The starting design is a nanobody that sits against a PAS domain-containing protein from Rhodospirillales, touching it mainly through CDR2 and CDR3. All structures and binding effects described here, however plausible, are predictions and have not been measured.

Target sequence: MVESSSDNQKNKASPRYITSRALLANCHPKIAEIFHYWNRKRGDRRMPSRSEIAPEDFVSHLPGILLVDVEGLDRNGVGIFRYRVVGTEEVALRGYDPTGRDVREGFFGPSLEDVIECYDYVRREGIFIYDPLEYETPDGRWRDESTIFLPLSEDGDTVSQIMVYSIKRDSKFTF

Starting nanobody: QVQLQESGGGLVQAGGSLRLSCAASGNTLSKYANGWYRQAPGKEREFVAAINPAGATIYADSVKGRFTISRDNAKNTVYLQMNSLKPEDTAVYYCASGFRYYWGQGTQVTVSS

Computed backbone of the complex, before any changes:
Amino acid sequence: MVESSSDNQKNKASPRYITSRALLANCHPKIAEIFHYWNRKRGDRRMPSRSEIAPEDFVSHLPGILLVDVEGLDRNGVGIFRYRVVGTEEVALRGYDPTGRDVREGFFGPSLEDVIECYDYVRREGIFIYDPLEYETPDGRWRDESTIFLPLSEDGDTVSQIMVYSIKRDSKFTF
Amino acid sequence: QVQLQESGGGLVQAGGSLRLSCAASGNTLSKYANGWYRQAPGKEREFVAAINPAGATIYADSVKGRFTISRDNAKNTVYLQMNSLKPEDTAVYYCASGFRYYWGQGTQVTVSS
């Protein structure tokens, strides 16, 4: 939760997110693969359209894929996000299937406000985000997932969907 | 330090009800997703129910309609109301906070036929 919003706005200045090709220096190969795919499809545009994304081109990624629709803005100008596709490994890791739910209704992970802010940042800026991290748990173990958020647009400016891919960087540590 | 304390488990006949409680200290439960998981002997721990900061709830298909998760912010406590219990609900029930970040010690629920 970003409960210290004023403190965070005094510079949540530790943005762990990577928004450039620097992500390639130290990421899981499957993250690099889906990034290169998305990047190739967009060419010199900001984002590819959904129709340019063919799931048959990245079958091995599908278990870790989320597809989230942007359904407009709420009264505060924040995006309204809905789970449209949830990969089988994501369902297994969660223990439930949030497909079809609004993200505010279907996200039961560590921080709902952080997830909404992440999706909304991608929506507002129309750029990808790579989150290399994993945060350290109180028992000293890492969360072992890395996540990339890849926006899609039908008009080149408005983000209409966000394709998200998560993969474990190290699966030896579990609860 | 976050500590979670489950209570309310016990032995109950099929068709009966139990209410589990999970009292937390060291954090504010309403700021995080909180949930219930269970583990039967010889099986992997499985998801039962969760409630998120927005108050949304979600349930495993096997308990939907019979179990209700709720939260009392003033008592910093999450509940699992279990109705129409079946022998297959027999398990150790665990409370979790911050997704699966913190865990309680578990409380045994045994449903006899």
């Amino acid at each position: 939760m970003v409960e210290s919003s004023s403190d965070n706005q005094k510079n949540k200045a530790s943005p762990r997110y990577i928004t450039s090709r620097a992500l390639l220096a130290n990421c899981h190969p499957k993250i690099a693969e889906i990034f290169h795919y998305w990047n190739r499809k967009r060419g010199d545009r900001r984002m590819p359209s959904r129709s340019e994304i063919a799931p048959e081109d990245f079958v091995s990624h599908l278990p870790g894929i989320l597809l989230v629709d942007v359904e407009g803005l709420d009264r505060n100008g924040v995006g309204i996000f809905r789970y449209r596709v949830v990969g089988t490994e994501e369902v297994a890791l969660r223990g439930y299937d949030p497909t079809g739910r609004d993200v505010r209704e279907g996200f039961f992970g560590p921080s709902l406000e952080d997830v909404i802010e992440c999706y909304d940042y991608v929506r507002r800026e129309g750029i990808f985000i790579y989150d290399p991290l994993e945060y350290e748990t109180p028992d000293g173990r890492w969360r072992d997932e890395s996540t990339i958020f890849l926006p899609l647009s039908e008009d080149g400016d408005t983000v209409s969907q966000i394709m998200v891919y998560s993969i474990k960087r190290d699966s030896k540590f579990t609860f | 330090q976050v500590q979670l304390q489950e209570s309310g488990g016990g032995l109950v006949q099929a068709g009966g009800s139990l209410r589990l409680s999970c009292a937390a200290s060291g954090n504010t439960l309403s700021k995080y997703a909180n949930g219930w998981y269970r583990q039967a002997p010889g099986k992997e721990r499985e998801f039962v129910a969760a409630i998120n900061p927005a108050g949304a709830t979600i349930y495993a298909d096997s308990v939907k309609g019979r179990f209700t998760i709720s939260r009392d912010n003033a008592k910093n406590t999450v509940y699992l109301q279990m109705n129409s219990l079946k022998p297959e609900d027999t398990a150790v029930y665990y409370c979790a906070s911050g997704f699966r970040y913190y865990w309680g010690q578990g409380t045994q629920v045994t449903v006899s036929s």

Residues are numbered sequentially along each chain, without an antibody numbering scheme. The binder's Ala33, Ala50, Asn52 and Ile58 gather around the target's Phe108. In CDR3, Phe99 rests on the target's Gly109 and Pro110, while Tyr101 and Tyr102 meet its Pro138. From the framework, Phe47 lies against the target's Gly95 and Tyr96, and Trp103 against its Phe175. Every mutation is in the binder, and each variant is compared with the parent sequence, the best design up to that point.

Should Phe99 to Pro with Arg100 to Ile be a priority when choosing binders to make? No, predicted binding falls sharply. In the parent sequence, Phe99 covers the target's Gly109 and Pro110, and Arg100 hydrogen-bonds to the backbone of its Leu93. The variant has no reliable placement on the target. Proline restricts the loop and isoleucine has no side-chain hydrogen-bond donor, so either could be responsible.

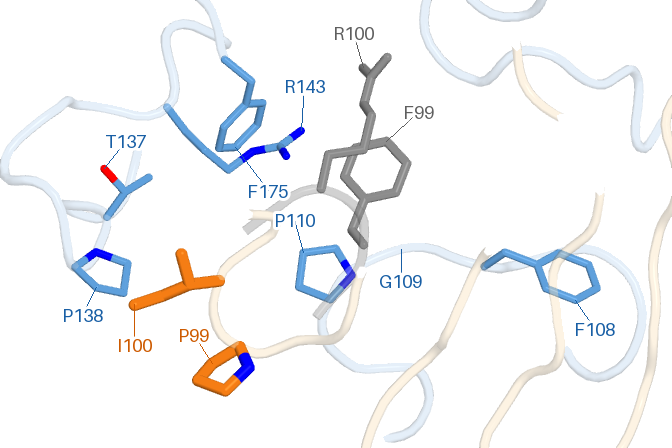
Phe99 to Pro and Arg100 to Ile are laid onto the earlier pose near the target's Gly109 and Pro110, with old side chains gray, new ones orange and target residues blue. These views use one predicted model apiece and draw its polar contacts as dashes; the text counts only contacts that most of the models share.

Is predicted binding worse or better with Ala56 to Pro and Phe99 to Leu? Much worse. Ala56 in CDR2 originally touches the target's Glu105, but the variant cannot be positioned with confidence. Leucine keeps position 99 hydrophobic without offering a flat ring to the target's Gly109 and Pro110, while proline may distort CDR2.

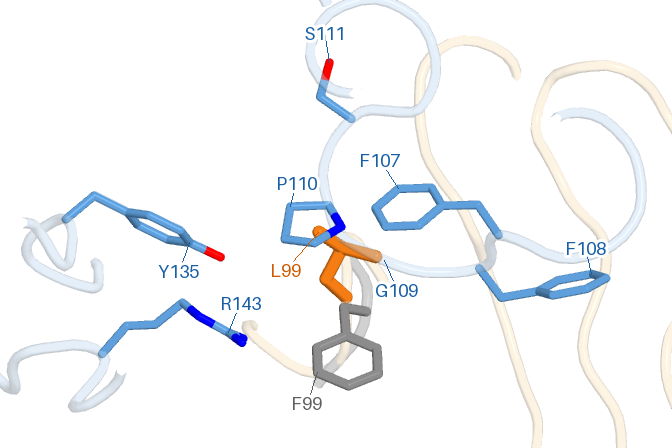
Phe99 to Leu is overlaid on the earlier pose beside the target's Phe108, Gly109 and Pro110.

Does binding survive Asn52 to Glu and Tyr101 to Phe intact? No, it is predicted to weaken greatly, and how the variant sits is uncertain. Asn52 in CDR2 lies against the target's Phe108 and hydrogen-bonds to the backbone of its Arg104 and Phe107. Glutamate is longer and cannot donate such bonds. That seems a larger disruption than removing the hydroxyl from Tyr101, which meets the target's Tyr135, Thr137 and Pro138, but the effects are not separated.

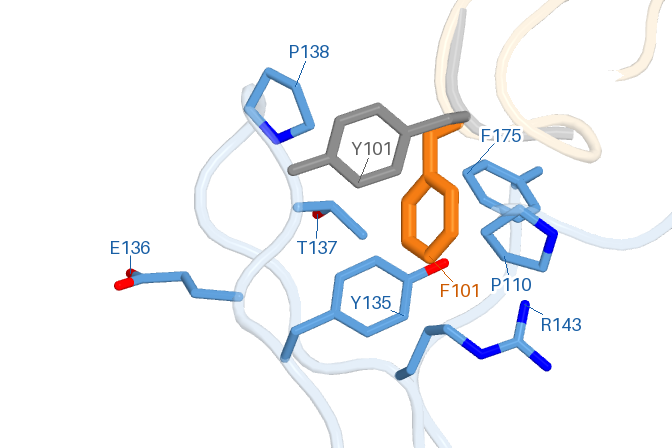
Tyr101 to Phe is superimposed on the earlier pose near the target's Tyr135, Thr137 and Pro138.

Does the variant with Asn52 to Ile and Phe99 to His outperform the parent sequence? No, its computed binding is far poorer, and no dependable pose emerges. Isoleucine is close to asparagine in size, but its side chain cannot hydrogen-bond to the target's backbone. Histidine keeps a ring at position 99, though a smaller, more polar one that may suit the target's Pro110 less well.

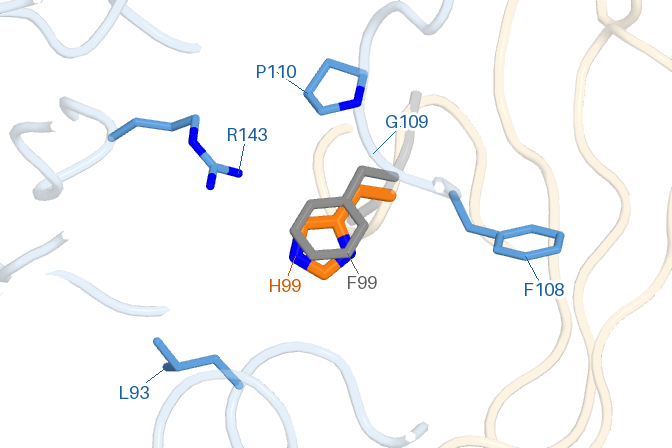
Phe99 to His is laid onto the earlier pose by the target's Gly109 and Pro110.

After Gly98 to Ala and Tyr101 to Leu, is the binder expected to bind more or less avidly? More avidly, it seems. Position 98 only grazes the target's Pro110 before and after. Leu101 gives up tyrosine's packing and merely brushes the target's Tyr135, Thr137 and Trp142. These contacts do not explain the gain, although alanine might steady CDR3 by being less flexible than glycine. Both mutations enter the parent sequence.

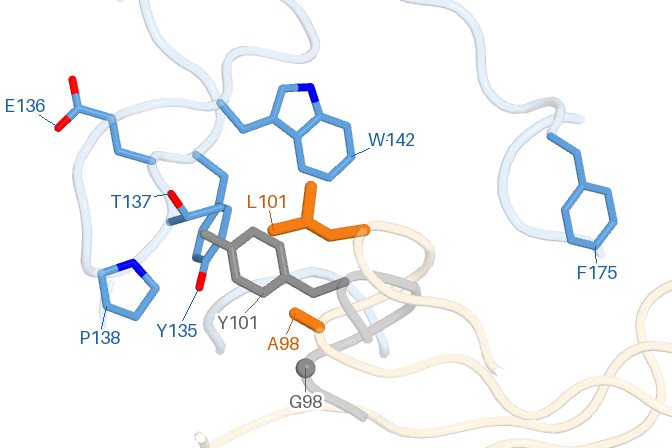
Tyr101 to Leu and Gly98 to Ala are shown with the target's Tyr135, Thr137, Pro138 and Trp142.

Are Thr57 to Asp and Phe99 to Tyr tolerated without loss of affinity? Yes, and predicted affinity even improves. Position 57 keeps its backbone hydrogen bond to the target's Arg101, and now places a negative charge near that positive residue. Tyr99 retains the ring contact with the target's Gly109 and Pro110 and also reaches its Phe108. Either mutation could account for the improvement, and both are carried forward.

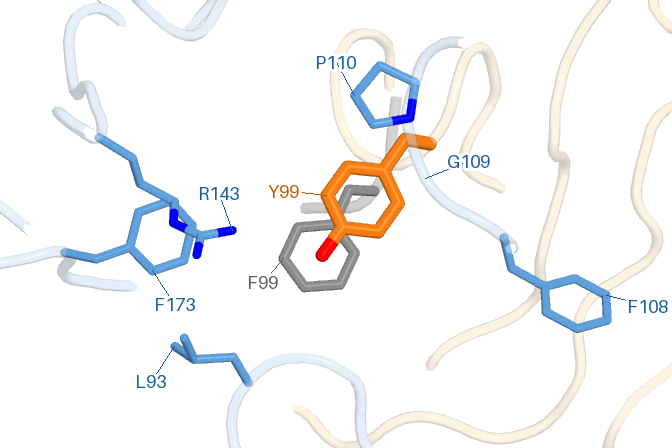
Phe99 to Tyr is shown beside the target's Phe108, Gly109 and Pro110.

Does Leu101 to Tyr deserve priority among binders to make? Yes, predicted binding rises. In the current parent sequence Leu101 rests against the target's Pro138, and the restored tyrosine does the same. An aromatic face often fits well against proline, which may explain the difference. This mutation stands alone, so the gain belongs to tyrosine, and it hints that the earlier improvement owed more to Ala98 than to leucine. Tyr101 is kept.

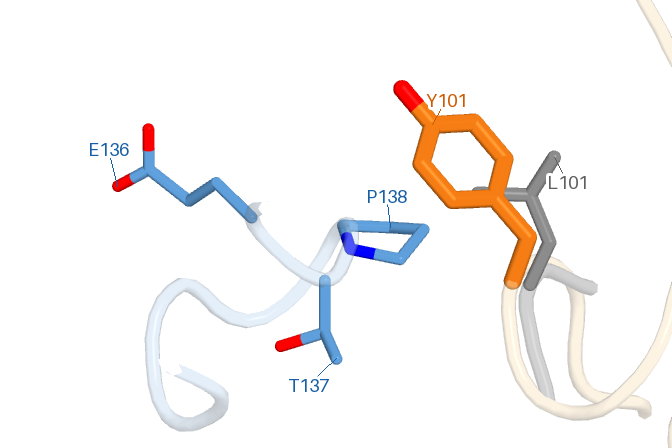
Leu101 to Tyr is shown next to the target's Glu136, Thr137 and Pro138.

Do Ile58 to Leu and Tyr99 to Phe make modelled binding worse or better? Worse, by a wide margin. Ile58 spans the target's Tyr96, Arg101 and Phe108, whereas leucine misses Arg101. Phe99 no longer reaches the target's Phe108. The binder's Asp57 also loses its hydrogen bond, and Phe47 leaves the target's Gly95 and Tyr96. Two conservative mutations thus appear to loosen a whole patch.

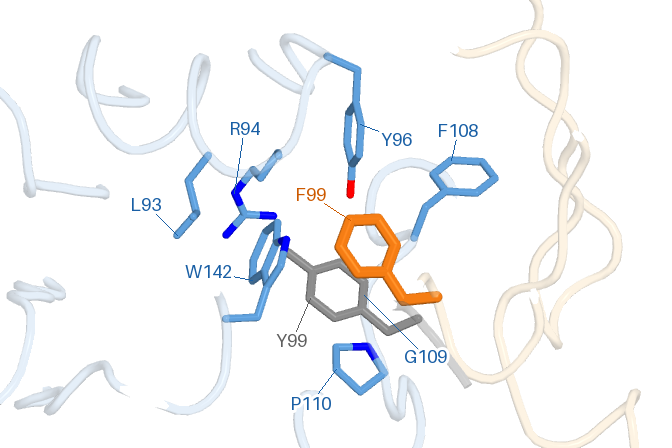
Tyr99 to Phe is shown among the target's Leu93, Phe108, Gly109 and Pro110.

Does binding come through Ala50 to Val and Ile51 to Val intact? No, the prediction is much weaker. Position 50 still presses on the target's Phe108, and position 51 still has only a glancing contact with it. New hydrogen bonds join Tyr99 to the target's Leu93 backbone and Tyr101 to its Tyr135. However, the parent's bonds from Asp57 to the target's Arg101 and from Arg100 to its Arg94 backbone disappear, as does Tyr99's contact with the target's Pro110. Extra bulk at position 50 may be nudging the interface out of register.

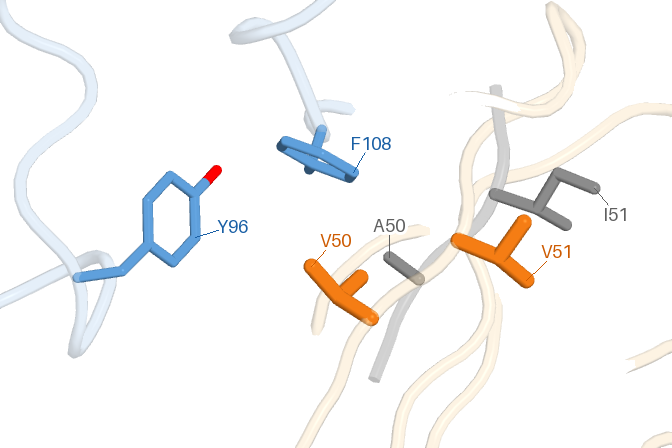
Ala50 to Val and Ile51 to Val are shown with the target's Tyr96 and Phe108.

Does the variant with Asn52 to Leu and Tyr101 to Thr bind better than the parent sequence? No, it is predicted to fall far short, with no trustworthy pose. Leucine lacks the amide with which Asn52 engages the target's Arg104 and Phe107, and threonine offers the target's Pro138 much less surface than tyrosine. Both losses could contribute.

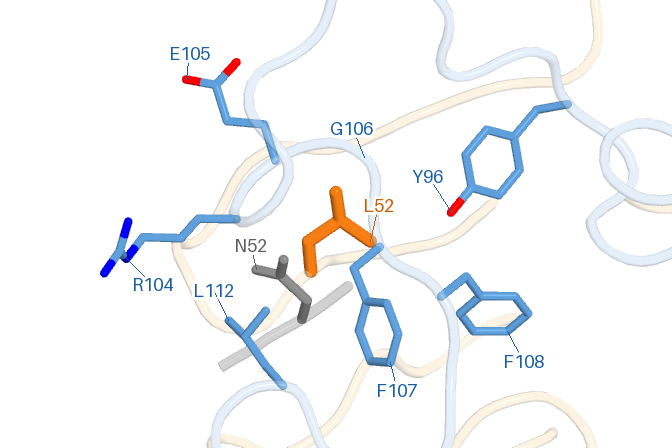
Asn52 to Leu is shown with the target's Arg104, Phe107 and Phe108.

With Ala54 to Ile and Ala98 to Arg, does the binder hold the target more or less avidly? More avidly, according to the prediction. Ala54 in CDR2 only skims the target's Arg104 and Leu112, whereas isoleucine settles against Arg104, perhaps using the hydrocarbon part of that long side chain. Position 98 has no consistent target contact before or after, although neighboring Arg100 gains one with the target's Phe175. Ile54 offers the more direct explanation, but an indirect contribution from Arg98 remains possible. Both join the parent sequence.

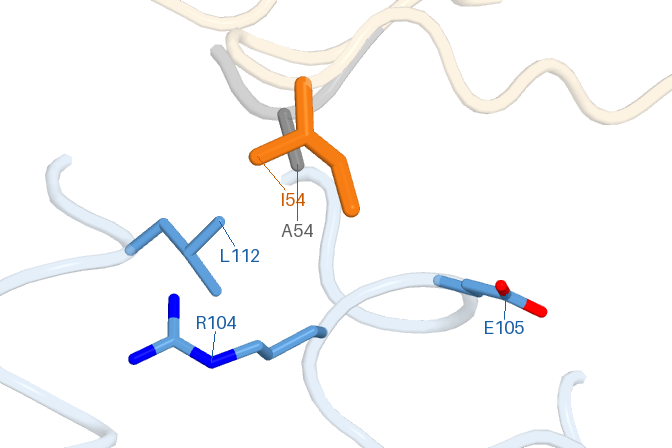
Ala54 to Ile is shown beside the target's Arg104, Glu105 and Leu112.

Can the binder take Ile51 to Trp and Tyr101 to Met without losing affinity? No, much of the predicted affinity is lost, and the pose becomes uncertain. Ile51 is only marginally in touch with the target's Phe108, so a bulky tryptophan may disturb the nanobody's own packing. Flexible methionine also replaces a ring that now rests on the target's Pro110 and Pro138.

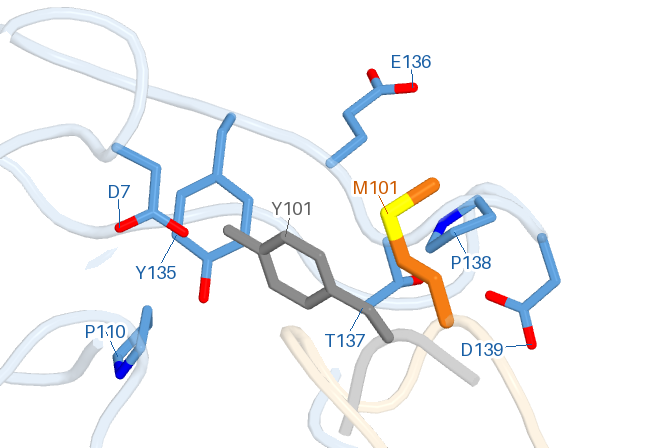
Tyr101 to Met is overlaid on the earlier pose near the target's Pro110 and Pro138.

Is the combination of Ile58 to Leu and Tyr101 to Ser worth prioritizing? No, computed binding drops steeply. Leu58 again keeps the target's Tyr96 and Phe108 but loses its Arg101. Ser101 leaves both target prolines and only brushes the target's Arg141. The binder shifts, bringing Ile54 against the target's Glu105 while framework Tyr37 and Arg45 part from its Phe175 and Phe47 from its Gly95. Weakening two separate patches probably allows this movement.

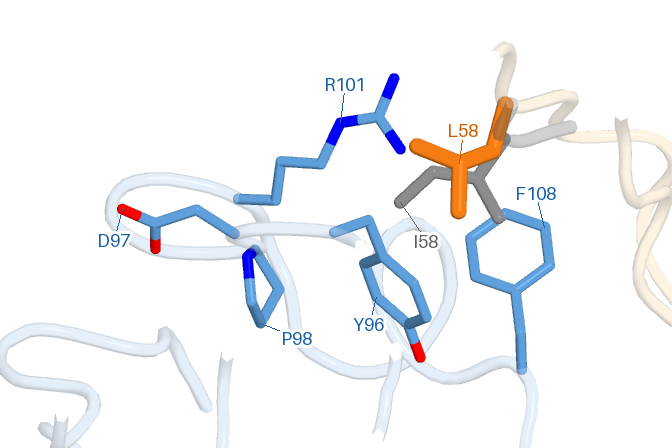
Ile58 to Leu is shown with the target's Tyr96, Arg101 and Phe108.

Is binding expected to be worse or better with Asn52 to His and Ile58 to Leu? Far worse, and no convincing pose is found. Both original residues lie against the target's Phe108. Histidine can form hydrogen bonds, but its ring may not fit where asparagine reaches the target's backbone. Leucine has accompanied large losses before, so histidine cannot be singled out.

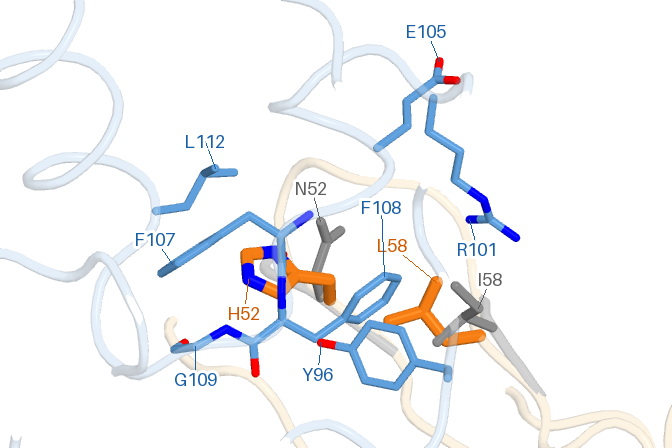
Asn52 to His and Ile58 to Leu are laid onto the earlier pose around the target's Tyr96, Arg101, Phe107 and Phe108.

Is binding preserved through Ile58 to Gly and Tyr99 to Arg? No, it weakens severely in the prediction, leaving the binder's position unresolved. Glycine removes the side chain spanning the target's Tyr96, Arg101 and Phe108. Arginine puts a flexible, charged group where a ring covered the target's Phe108, Gly109 and Pro110. Together they presumably strip away much of the central packing.

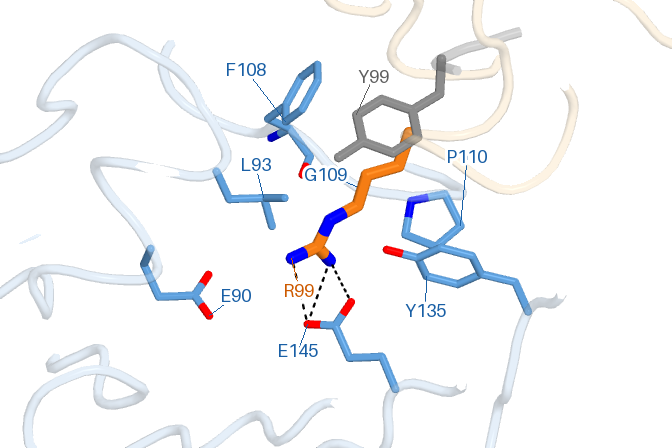
Tyr99 to Arg is shown near the target's Phe108, Gly109 and Pro110.

The best design overall is the variant that introduced Ile54 and Arg98. It differs from the start by Ala54 to Ile, Thr57 to Asp, Gly98 to Arg and Phe99 to Tyr. Its predicted binding is far better than the starting design's, and its interface is modelled with confidence.

Final nanobody: QVQLQESGGGLVQAGGSLRLSCAASGNTLSKYANGWYRQAPGKEREFVAAINPIGADIYADSVKGRFTISRDNAKNTVYLQMNSLKPEDTAVYYCASRYRYYWGQGTQVTVSS

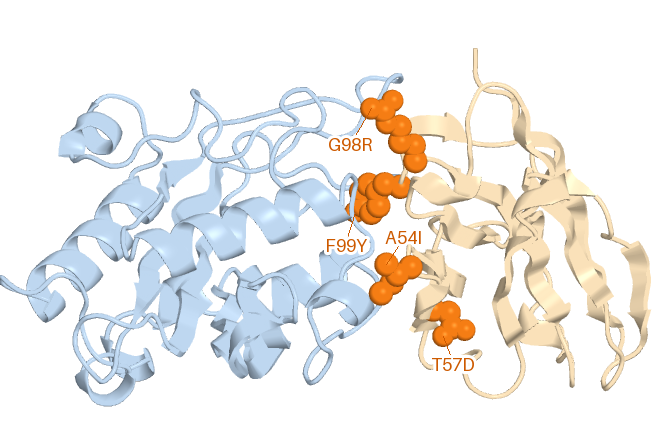
The whole final complex shows the target in pale blue and the binder in pale orange, with side chains that differ from the start as orange spheres.

The predictions favor a binder that surrounds the target's Phe108 with small alanines at 33 and 50, asparagine at 52, isoleucine at 58 and tyrosine at 99. They also favor hydrogen bonds to the target's backbone, from Asn52 to Arg104 and Phe107 and from Arg100 to Leu93 and Arg94. At the edge of CDR2, the preferred design has hydrophobic Ile54 against the target's Arg104 and acidic Asp57 near its Arg101. The target's Pro110 and Pro138 appear to suit tyrosine rings at 99 and 101, while framework residues cover its Tyr96 and Phe175.

The predictions discourage replacing Asn52 or Ile58, even with similar residues, adding bulk at 50 or 51, and giving up either of those tyrosines. These cautions come mostly from paired mutations, so individual blame is uncertain. Only the preference for tyrosine over leucine at 101 rests on a single mutation.